The target is an Imm1 family immunity protein from Actinokineospora inagensis. Its binding site is a set of strands and adjoining loops, where aromatic and aliphatic side chains lie among many glutamates.

Target sequence: MTFATAYYSRVHESVGIPLASAEELDALLVDLSTQPYPIAVQVYFEDDPTTPEFAIGVDRDHGVLYHSGRSHHGIWYSHDPTTSTAGVTEYENMDTPVEMPDSARLPLTQIRAAAAEFFHSRGDRPTSIAWREQT

The binder is an antibody Fv, starting from: VH: EVQLQQSGAELVRPGASVKLSCTASGFTFNLYSMHWVKQRPEQGLEWIGRIYPRRGTTRYAPKFQDKATITADTSSNTAYLQLSSLTSEDTAVYYCTRGNSNFNPYFEYWGQGTTLTVSS VL: DIQMTQTTSSLSASLGDRVTISCRASQDIGKSLNWYQQKPDGTVKLLIYYTSRLQSGVPSRFSGSGSGTDYSLTISNLEQEDIATYFCQQSHNNLYTFGGGTKLEIK

Structure prediction before any mutation:
Amino acid sequence: MTFATAYYSRVHESVGIPLASAEELDALLVDLSTQPYPIAVQVYFEDDPTTPEFAIGVDRDHGVLYHSGRSHHGIWYSHDPTTSTAGVTEYENMDTPVEMPDSARLPLTQIRAAAAEFFHSRGDRPTSIAWREQT
Amino acid sequence: EVQLQQSGAELVRPGASVKLSCTASGFTFNLYSMHWVKQRPEQGLEWIGRIYPRRGTTRYAPKFQDKATITADTSSNTAYLQLSSLTSEDTAVYYCTRGNSNFNPYFEYWGQGTTLTVSS
Amino acid sequence: DIQMTQTTSSLSASLGDRVTISCRASQDIGKSLNWYQQKPDGTVKLLIYYTSRLQSGVPSRFSGSGSGTDYSLTISNLEQEDIATYFCQQSHNNLYTFGGGTKLEIK
Repeated sequence: MTFATAYYSRVHESVGIPLASAEELDALLVDLSTQPYPIAVQVYFEDDPTTPEFAIGVDRDHGVLYHSGRSHHGIWYSHDPTTSTAGVTEYENMDTPVEMPDSARLPLTQIRAAAAEFFHSRGDRPTSIAWREQT
Repeated sequence: EVQLQQSGAELVRPGASVKLSCTASGFTFNLYSMHWVKQRPEQGLEWIGRIYPRRGTTRYAPKFQDKATITADTSSNTAYLQLSSLTSEDTAVYYCTRGNSNFNPYFEYWGQGTTLTVSS
Repeated sequence: DIQMTQTTSSLSASLGDRVTISCRASQDIGKSLNWYQQKPDGTVKLLIYYTSRLQSGVPSRFSGSGSGTDYSLTISNLEQEDIATYFCQQSHNNLYTFGGGTKLEIK
């Protein structure tokens, strides 16, 4: 059986939240979008130690993506080519804040579709959105 | 309680290599980035590099790219810093520190430091 | 790379004083600026992250401010335990450069 595991809170940090399908990942993102503060979730395929680093920030009707691994060396964030903002938003991950760039914010519908791509490819960087390397 | 326990002081000769260790407890090792920081006497702190333990992926400051090798053993919750071709410039205290997450961190917890002395 | 400058390397103050330690970045770092305390025995801990946010367990007499390239750490009502060296550090890019440190002594 192939599945992924999600991590976003120290409450479940030892085991994680099992995800048996892209639909379960999507349902988690929708649930997190109802929270009154931004939350970032990491997703891994536990049977593949080479799973790229992948994090999904959810902030109401927007989100951000982080990806690092495989053919994409370095640190990559989703990118909204229509913005030039240099700010950051803090997302809760493992009960502490992490910064993600505001230039990475996209509509949540695009973030959810890209997350499904990541799941179906078992870790490849989604192609449905633009990316920018953090230098 | 989060703890980072570093290996003891080292006295080594120029040209040798050394491997320093940092053993973690009180958190799930694979979920946080581990970093190494150098401090020479009367000087500031220099970030050496980091490892994400689950994948073993690393990143180094350019100055340390040919000097340092960072590894981790997830079964023993231990990160390592290996320094090669030692010179007097490598005499320093070396800290391990944990990021607040394994992506885009700040340095939330610090080990006690390990003193390395390179002397002939 | 991003250079972090603390022009004051050492300062002396009296118990109860208010002190301010400055840090300047060579470029805009978007408030991605952290402060660390190193005690004389070598112990290092995080004080402030993202310019002004207090780490858990840090006394409220510590505060941070700034934007763009200019940042500061303020210690109000200075206590003996505040004898330390203070470092700023940027996390805007993934190279994490530190300032040179400011050593605080009680006179």

Binder residues are marked HC (heavy chain) or LC (light chain); unmarked residues are the target's. Numbering is sequential along each chain. All structures and binding effects here are computed, and none is measured.

## Round 1: HC 55 and LC 49

HC Arg55, lying along the target's Thr50 to Glu53 stretch, changes to Val, and LC Tyr49, against Pro97, to Thr. This variant is predicted to bind worse than the start. No reliable pose emerges; the shorter side chains may fail to reach their partners. The starting design stays.

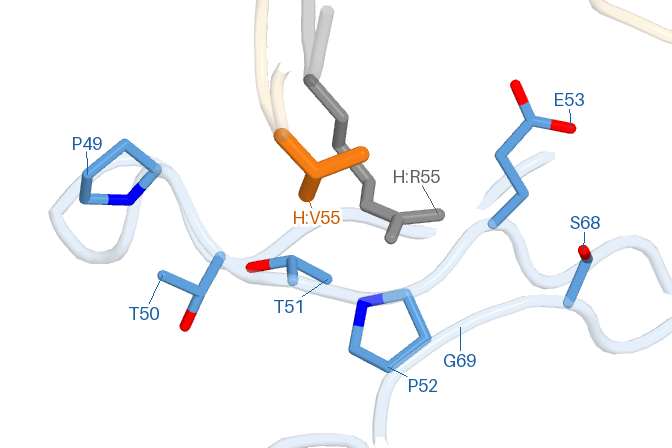
HC Arg55 to Val near target Thr50, Pro52 and Glu53, with the old side chain gray, the new orange and the target blue. These views use one predicted model apiece and draw its polar contacts as dashes; the description keeps to bonds found in a majority of the models.

## Round 2: HC 57 and LC 94

The mutations are HC Thr57 to Asp and LC Asn94 to Asp. The threonine has no steady contact, while the asparagine hydrogen-bonds to Gln134. Our calculations indicate that the pair favors complex formation, and both are carried forward.

HC Asp57 grazes His73, and LC Asp94 brushes Gly74 and Ile75. These faint contacts explain little, but new hydrogen bonds elsewhere, including HC Thr28 to the Glu13 backbone, may contribute.

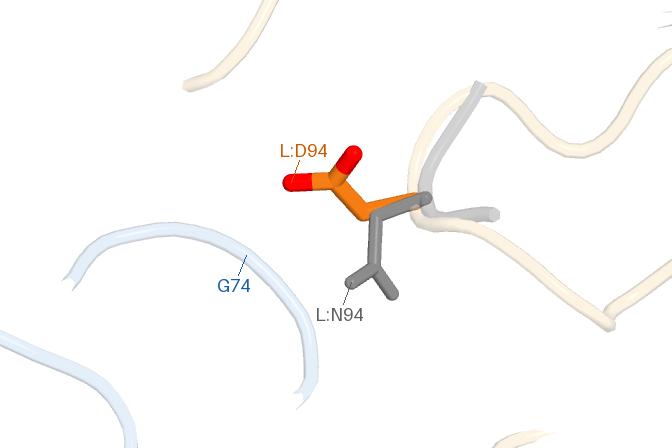
LC Asn94 to Asp near target Gly74, with the old binder overlaid on the new pose.

## Round 3: HC 52 and LC 92

HC Tyr52, against Glu53, and LC His92, against Gln134 and Thr135, both change to Asp. Predicted binding is greatly weakened relative to the best design so far, and the pair is dropped. The pose is unresolved, though a carboxylate beside Glu53 would plausibly be repelled.

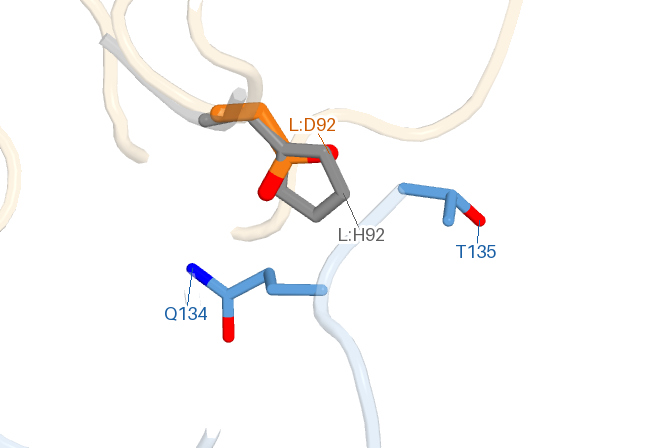
LC His92 to Asp near target Gln134 and Thr135, overlaid on the earlier design's pose.

## Round 4: HC 52 and LC 94

HC Tyr52, beside Glu53, changes to Asn, and LC Asp94, brushing Gly74 and Ile75, to Gly. The resulting interface is predicted to bind worse, so neither is kept.

HC Asn52 hydrogen-bonds to Glu53, but HC Asn102 loses its bond to Tyr44, and LC Gly94 makes no lasting contact. The new polar bond may not repay those losses.

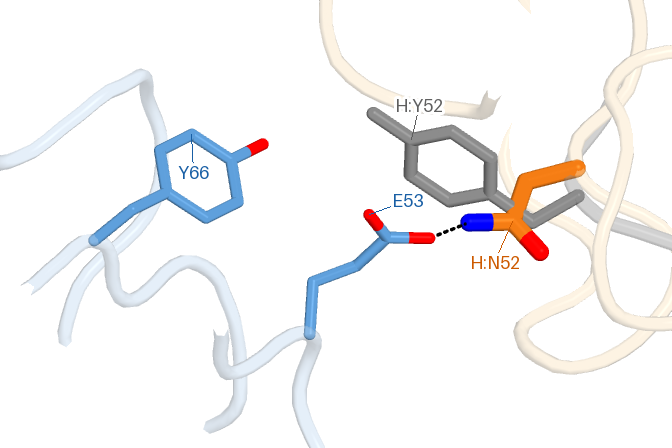
HC Tyr52 to Asn near target Glu53 and Tyr66.

## Round 5: HC 52 and HC 109

HC Tyr52, still against Glu53, changes to Leu, and HC Tyr109, without a steady contact, to Gln. The calculations indicate that these mutations strongly favor the complex, and both join the best design so far.

HC Leu52 keeps the Glu53 contact, and HC Gln109 stays uninvolved. Hydrogen bonds appear from HC Tyr32 to Arg10 and from HC Asn100 to Thr96. A compact nonpolar side chain may let the loops settle better, although an indirect effect of HC Gln109 is also possible.

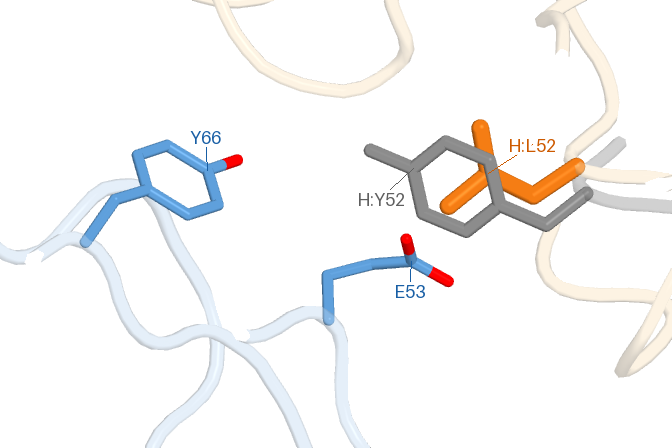
HC Tyr52 to Leu near target Glu53 and Tyr66.

## Round 6: HC 31 and LC 94

HC Leu31, touching Tyr7, Glu13 and Tyr44, changes to Ile, and LC Asp94, grazing Ile75, to Glu. Modelled binding weakens, and both are set aside.

HC Ile31 keeps the tyrosines but loses Glu13, and HC Thr28 gives up a hydrogen bond to that glutamate. LC Glu94 still only grazes Ile75. Leucine's shape may suit this spot better.

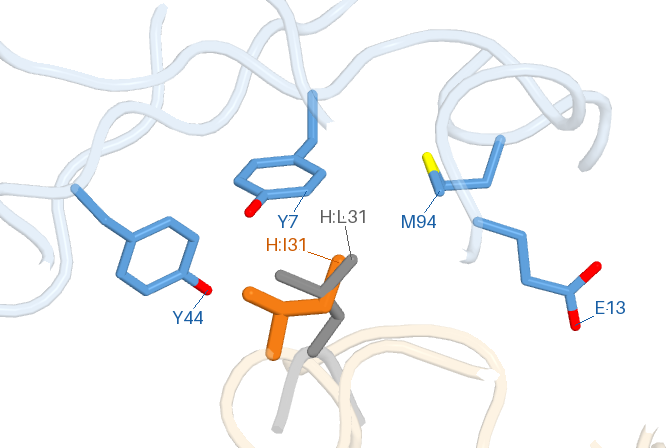
HC Leu31 to Ile among target Tyr7, Glu13, Tyr44 and Met94.

## Round 7: HC 104 and LC 31

HC Asn104, resting against Val98, changes to Gly, and LC Lys31, with no stable partner, to Ser. This variant is predicted to bind better, and both mutations are retained.

HC Gly104 only skims Val98 and LC Ser31 finds no partner, but HC Ser101 now meets Met94 and the HC Asn100 backbone bonds to Arg10. Glycine may free CDR-H3 to seat itself more closely.

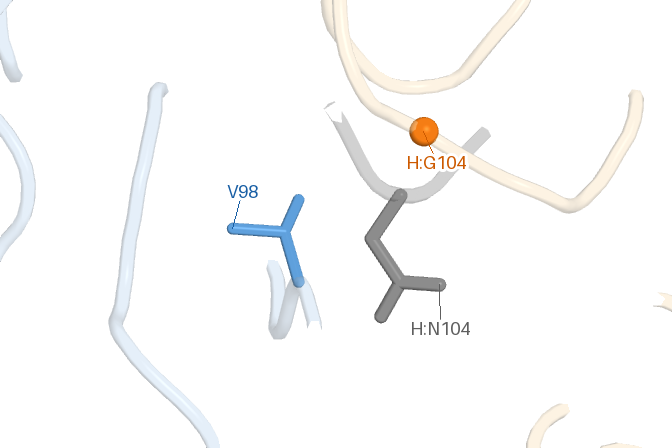
HC Asn104 to Gly near target Val98, with the old binder overlaid on the new pose.

## Round 8: HC 100 and LC 94

The mutations are HC Asn100 to Phe and LC Asp94 to Gly. The asparagine hydrogen-bonds to Thr96 and, through its backbone, to Arg10; the aspartate now has no steady contact. Our calculations indicate that the pair strongly disfavors binding, and it is discarded.

HC Phe100 lies against Asn93 and Thr96 without those bonds, and the pose shifts. The ring is probably too bulky here. LC Gly94 contributes no contact.

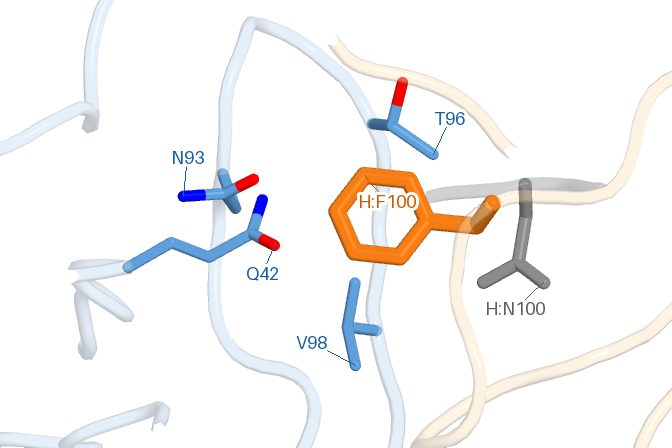
HC Asn100 to Phe near target Asn93, Thr96 and Val98, with the old binder overlaid on the new pose.

## Round 9: HC 31 and HC 57

HC Leu31, against Tyr7 and Glu13, changes to Gly, and HC Asp57, now skimming Glu53, reverts to Thr. Predicted binding falls far below the best design so far, which stands.

HC Thr57 gains a hydrogen bond to Glu53, but HC Gly31 only brushes Met94. Losing leucine's nonpolar surface is a likely cost.

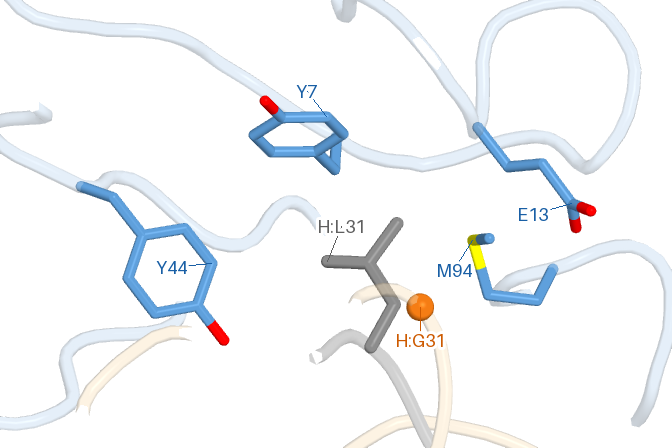
HC Leu31 to Gly among target Tyr7, Glu13, Tyr44 and Met94.

## Round 10: HC 54 and HC 106

HC Arg54, which touches Tyr44 and forms a salt bridge with Glu46, changes to Asn. HC Tyr106, lightly touching Thr96 and Pro97, changes to Phe. The interface is predicted to bind worse, and neither is adopted.

HC Asn54 retains Tyr44, and HC Phe106 rests against Thr96. The missing salt bridge is the most evident liability.

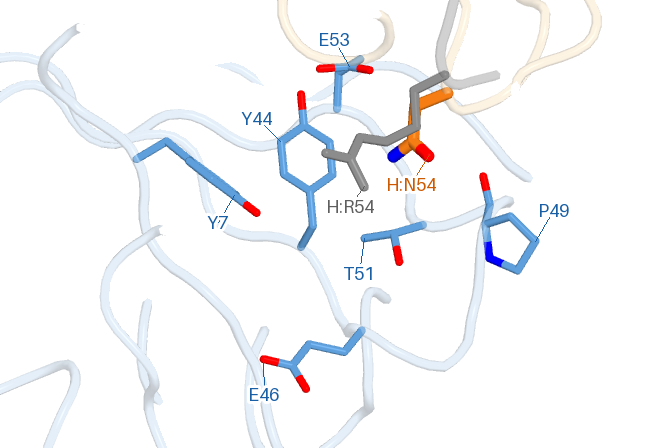
HC Arg54 to Asn near target Tyr44 and Glu46.

## Round 11: HC 100 and HC 102

HC Asn100, hydrogen-bonded to Arg10 and Thr96, changes to Tyr, and HC Asn102, bonded to Tyr44 and Glu53, to Gln. By calculation, complex formation is strongly disfavored, so both asparagines remain.

HC Tyr100 bonds to Asn93 and touches Met94 and Val98; HC Gln102 meets Gln42, Glu53 and Tyr66. The original hydrogen bonds are gone, suggesting that short polar side chains fit better than larger ones.

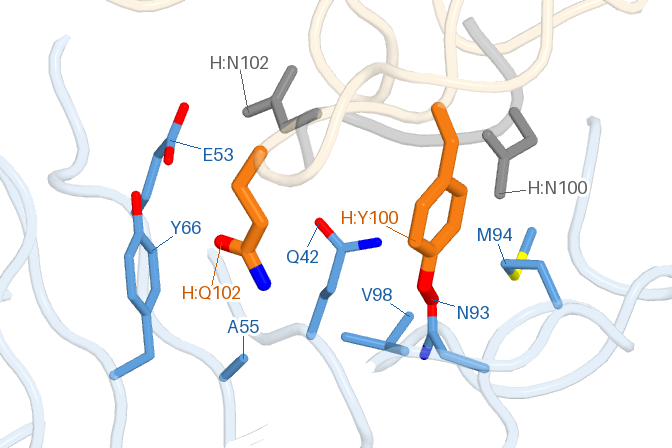
HC Asn100 to Tyr and HC Asn102 to Gln near target Glu53, Asn93 and Val98, with the old binder overlaid on the new pose.

## Round 12: LC 49 and LC 50

LC Tyr49, against Pro97, changes to Leu, and LC Tyr50, against Glu99, to Asn. Predicted binding is essentially unchanged, and the best design so far stays.

LC Leu49 preserves the proline contact, while LC Asn50 trades Glu99 for a hydrogen bond to Glu90. Neither ring appears indispensable.

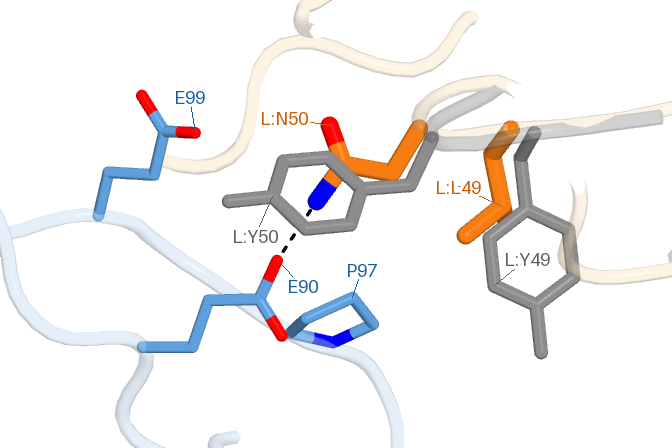
LC Tyr49 to Leu and LC Tyr50 to Asn near target Glu90, Pro97 and Glu99.

## Round 13: HC 28 and HC 103

HC Thr28, hydrogen-bonded to Glu13, changes to Tyr. HC Phe103, nestled among Gln42, Ala55, Tyr66, Asn93 and Val98, changes to Asn. This variant is predicted to bind far worse and is dropped.

No dependable pose is found. Either mutation could remove an anchor, one polar and the other largely hydrophobic.

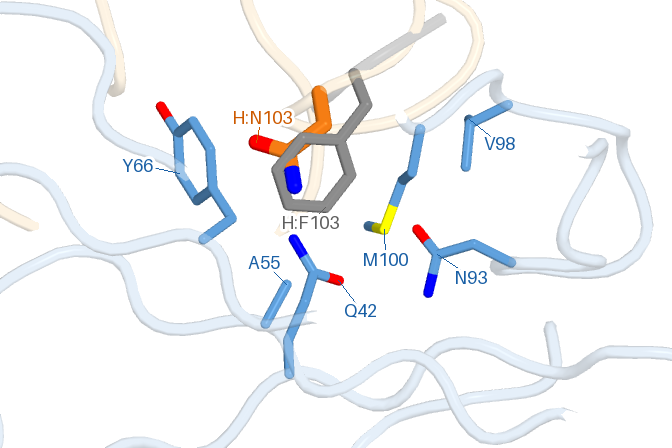
HC Phe103 to Asn among target Gln42, Ala55, Tyr66 and Val98.

## Round 14: HC 27 and HC 52

HC Phe27, grazing Glu13, changes to Met, and HC Leu52, against Glu53, returns to Tyr. Our calculations indicate that the pair disfavors binding, and it is not kept.

Both positions keep their partners, while HC Tyr32 loses Met94. The contacts explain little, but the result agrees with round 5 in suggesting a preference for HC Leu52.

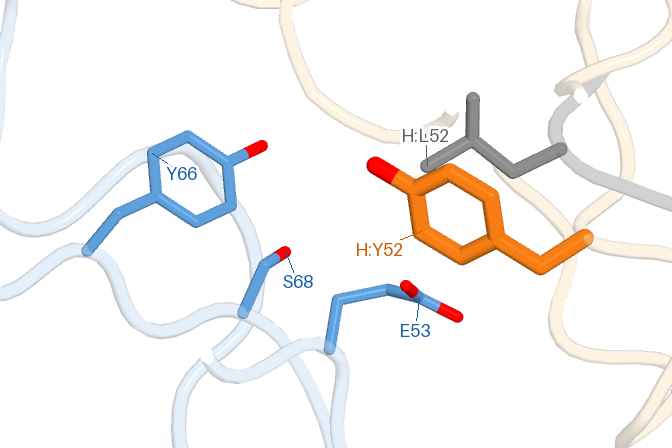
HC Leu52 to Tyr near target Glu53, Tyr66 and Ser68.

## Round 15: LC 30 and LC 50

LC Gly30, skimming Glu99, changes to Pro, and LC Tyr50, against the same glutamate, to Phe. Modelled binding improves on the best design so far, and both are carried forward.

LC Pro30 contacts Val88 and Glu99, while LC Phe50 spans Glu90, Pro97 and Glu99. Broader packing, perhaps with a stiffer CDR-L1, could account for the gain.

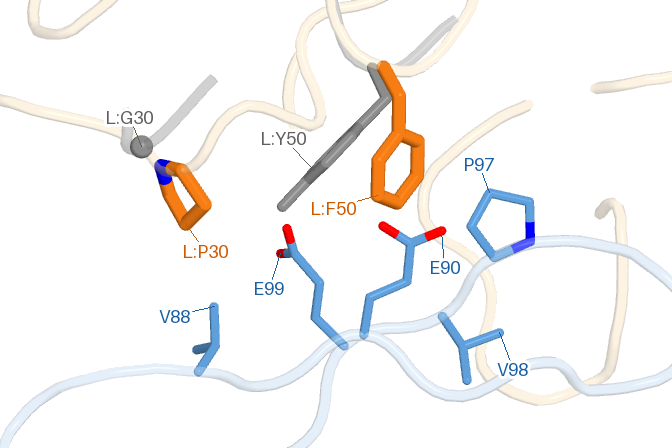
LC Gly30 to Pro and LC Tyr50 to Phe near target Val88, Glu90, Pro97 and Glu99.

## Round 16: HC 32 and LC 49

HC Tyr32, which hydrogen-bonds to Arg10 and Glu13 and touches Met94, changes to Asn. LC Tyr49, against Pro97, changes to Phe. The interface is predicted to bind far worse, so both tyrosines stay.

LC Phe49 keeps Pro97, but HC Asn32 only brushes Arg10. It is probably too short to bridge these target loops.

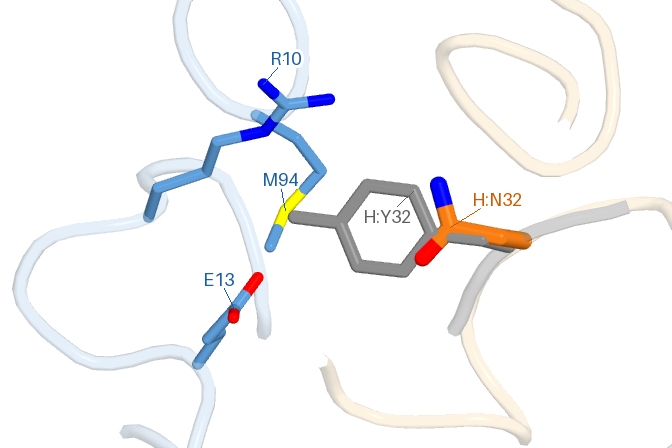
HC Tyr32 to Asn near target Arg10, Glu13 and Met94.

## Round 17: HC 31 and HC 103

HC Leu31, against Tyr7 and Glu13, changes to Gln, and HC Phe103, among Gln42, Ala55, Tyr66 and Val98, to Ala. The calculations weigh heavily against this complex, and neither mutation is kept.

HC Gln31 preserves its contacts and adds a bond to the Glu13 backbone, whereas HC Ala103 only grazes Val98. The vacated aromatic site is the likelier cause, consistent with round 13.

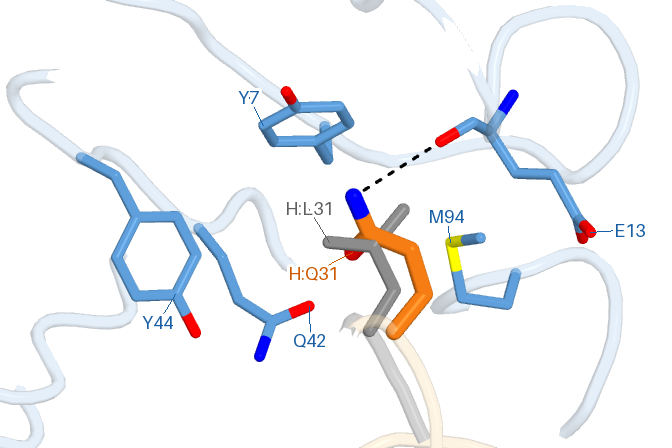
HC Leu31 to Gln near target Tyr7, Glu13 and Tyr44.

## What the target wants

The best design overall comes from round 15. It has a confidently modelled interface and is predicted to bind far better than the start. It carries HC Leu52, Asp57, Gly104 and Gln109, and LC Pro30, Ser31, Phe50 and Asp94.

Final sequence: VH: EVQLQQSGAELVRPGASVKLSCTASGFTFNLYSMHWVKQRPEQGLEWIGRILPRRGDTRYAPKFQDKATITADTSSNTAYLQLSSLTSEDTAVYYCTRGNSNFGPYFEQWGQGTTLTVSS VL: DIQMTQTTSSLSASLGDRVTISCRASQDIPSSLNWYQQKPDGTVKLLIYFTSRLQSGVPSRFSGSGSGTDYSLTISNLEQEDIATYFCQQSHNDLYTFGGGTKLEIK

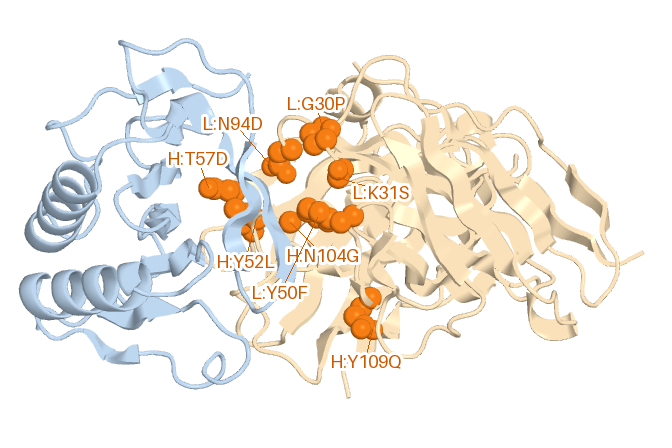
The whole final complex, with the target pale blue, the binder pale orange and side chains that differ from the start as orange spheres.

Because mutations came in pairs, individual preferences are inferred. The predictions favor an aromatic HC Phe103 against Ala55, Tyr66 and Val98, supported by short hydrogen-bonding side chains: HC Asn100 for Thr96, and HC Asn102 for Tyr44 and Glu53. Around Glu13 they favor polar HC Thr28, nonpolar HC Leu31 and the long reach of HC Tyr32. They also favor HC Leu52 beside Glu53, a positive HC Arg54 for Glu46, and a long HC Arg55 along the Thr50 loop. LC Pro30 and LC Phe50 supply nonpolar packing around Glu99, a region that appears more tolerant.

The predictions argue against bulky rings at HC 100, an acid at HC 52, and shrinking HC 31, 32 or 103. An added hydrogen bond is no assurance of better predicted binding when established contacts are lost with it.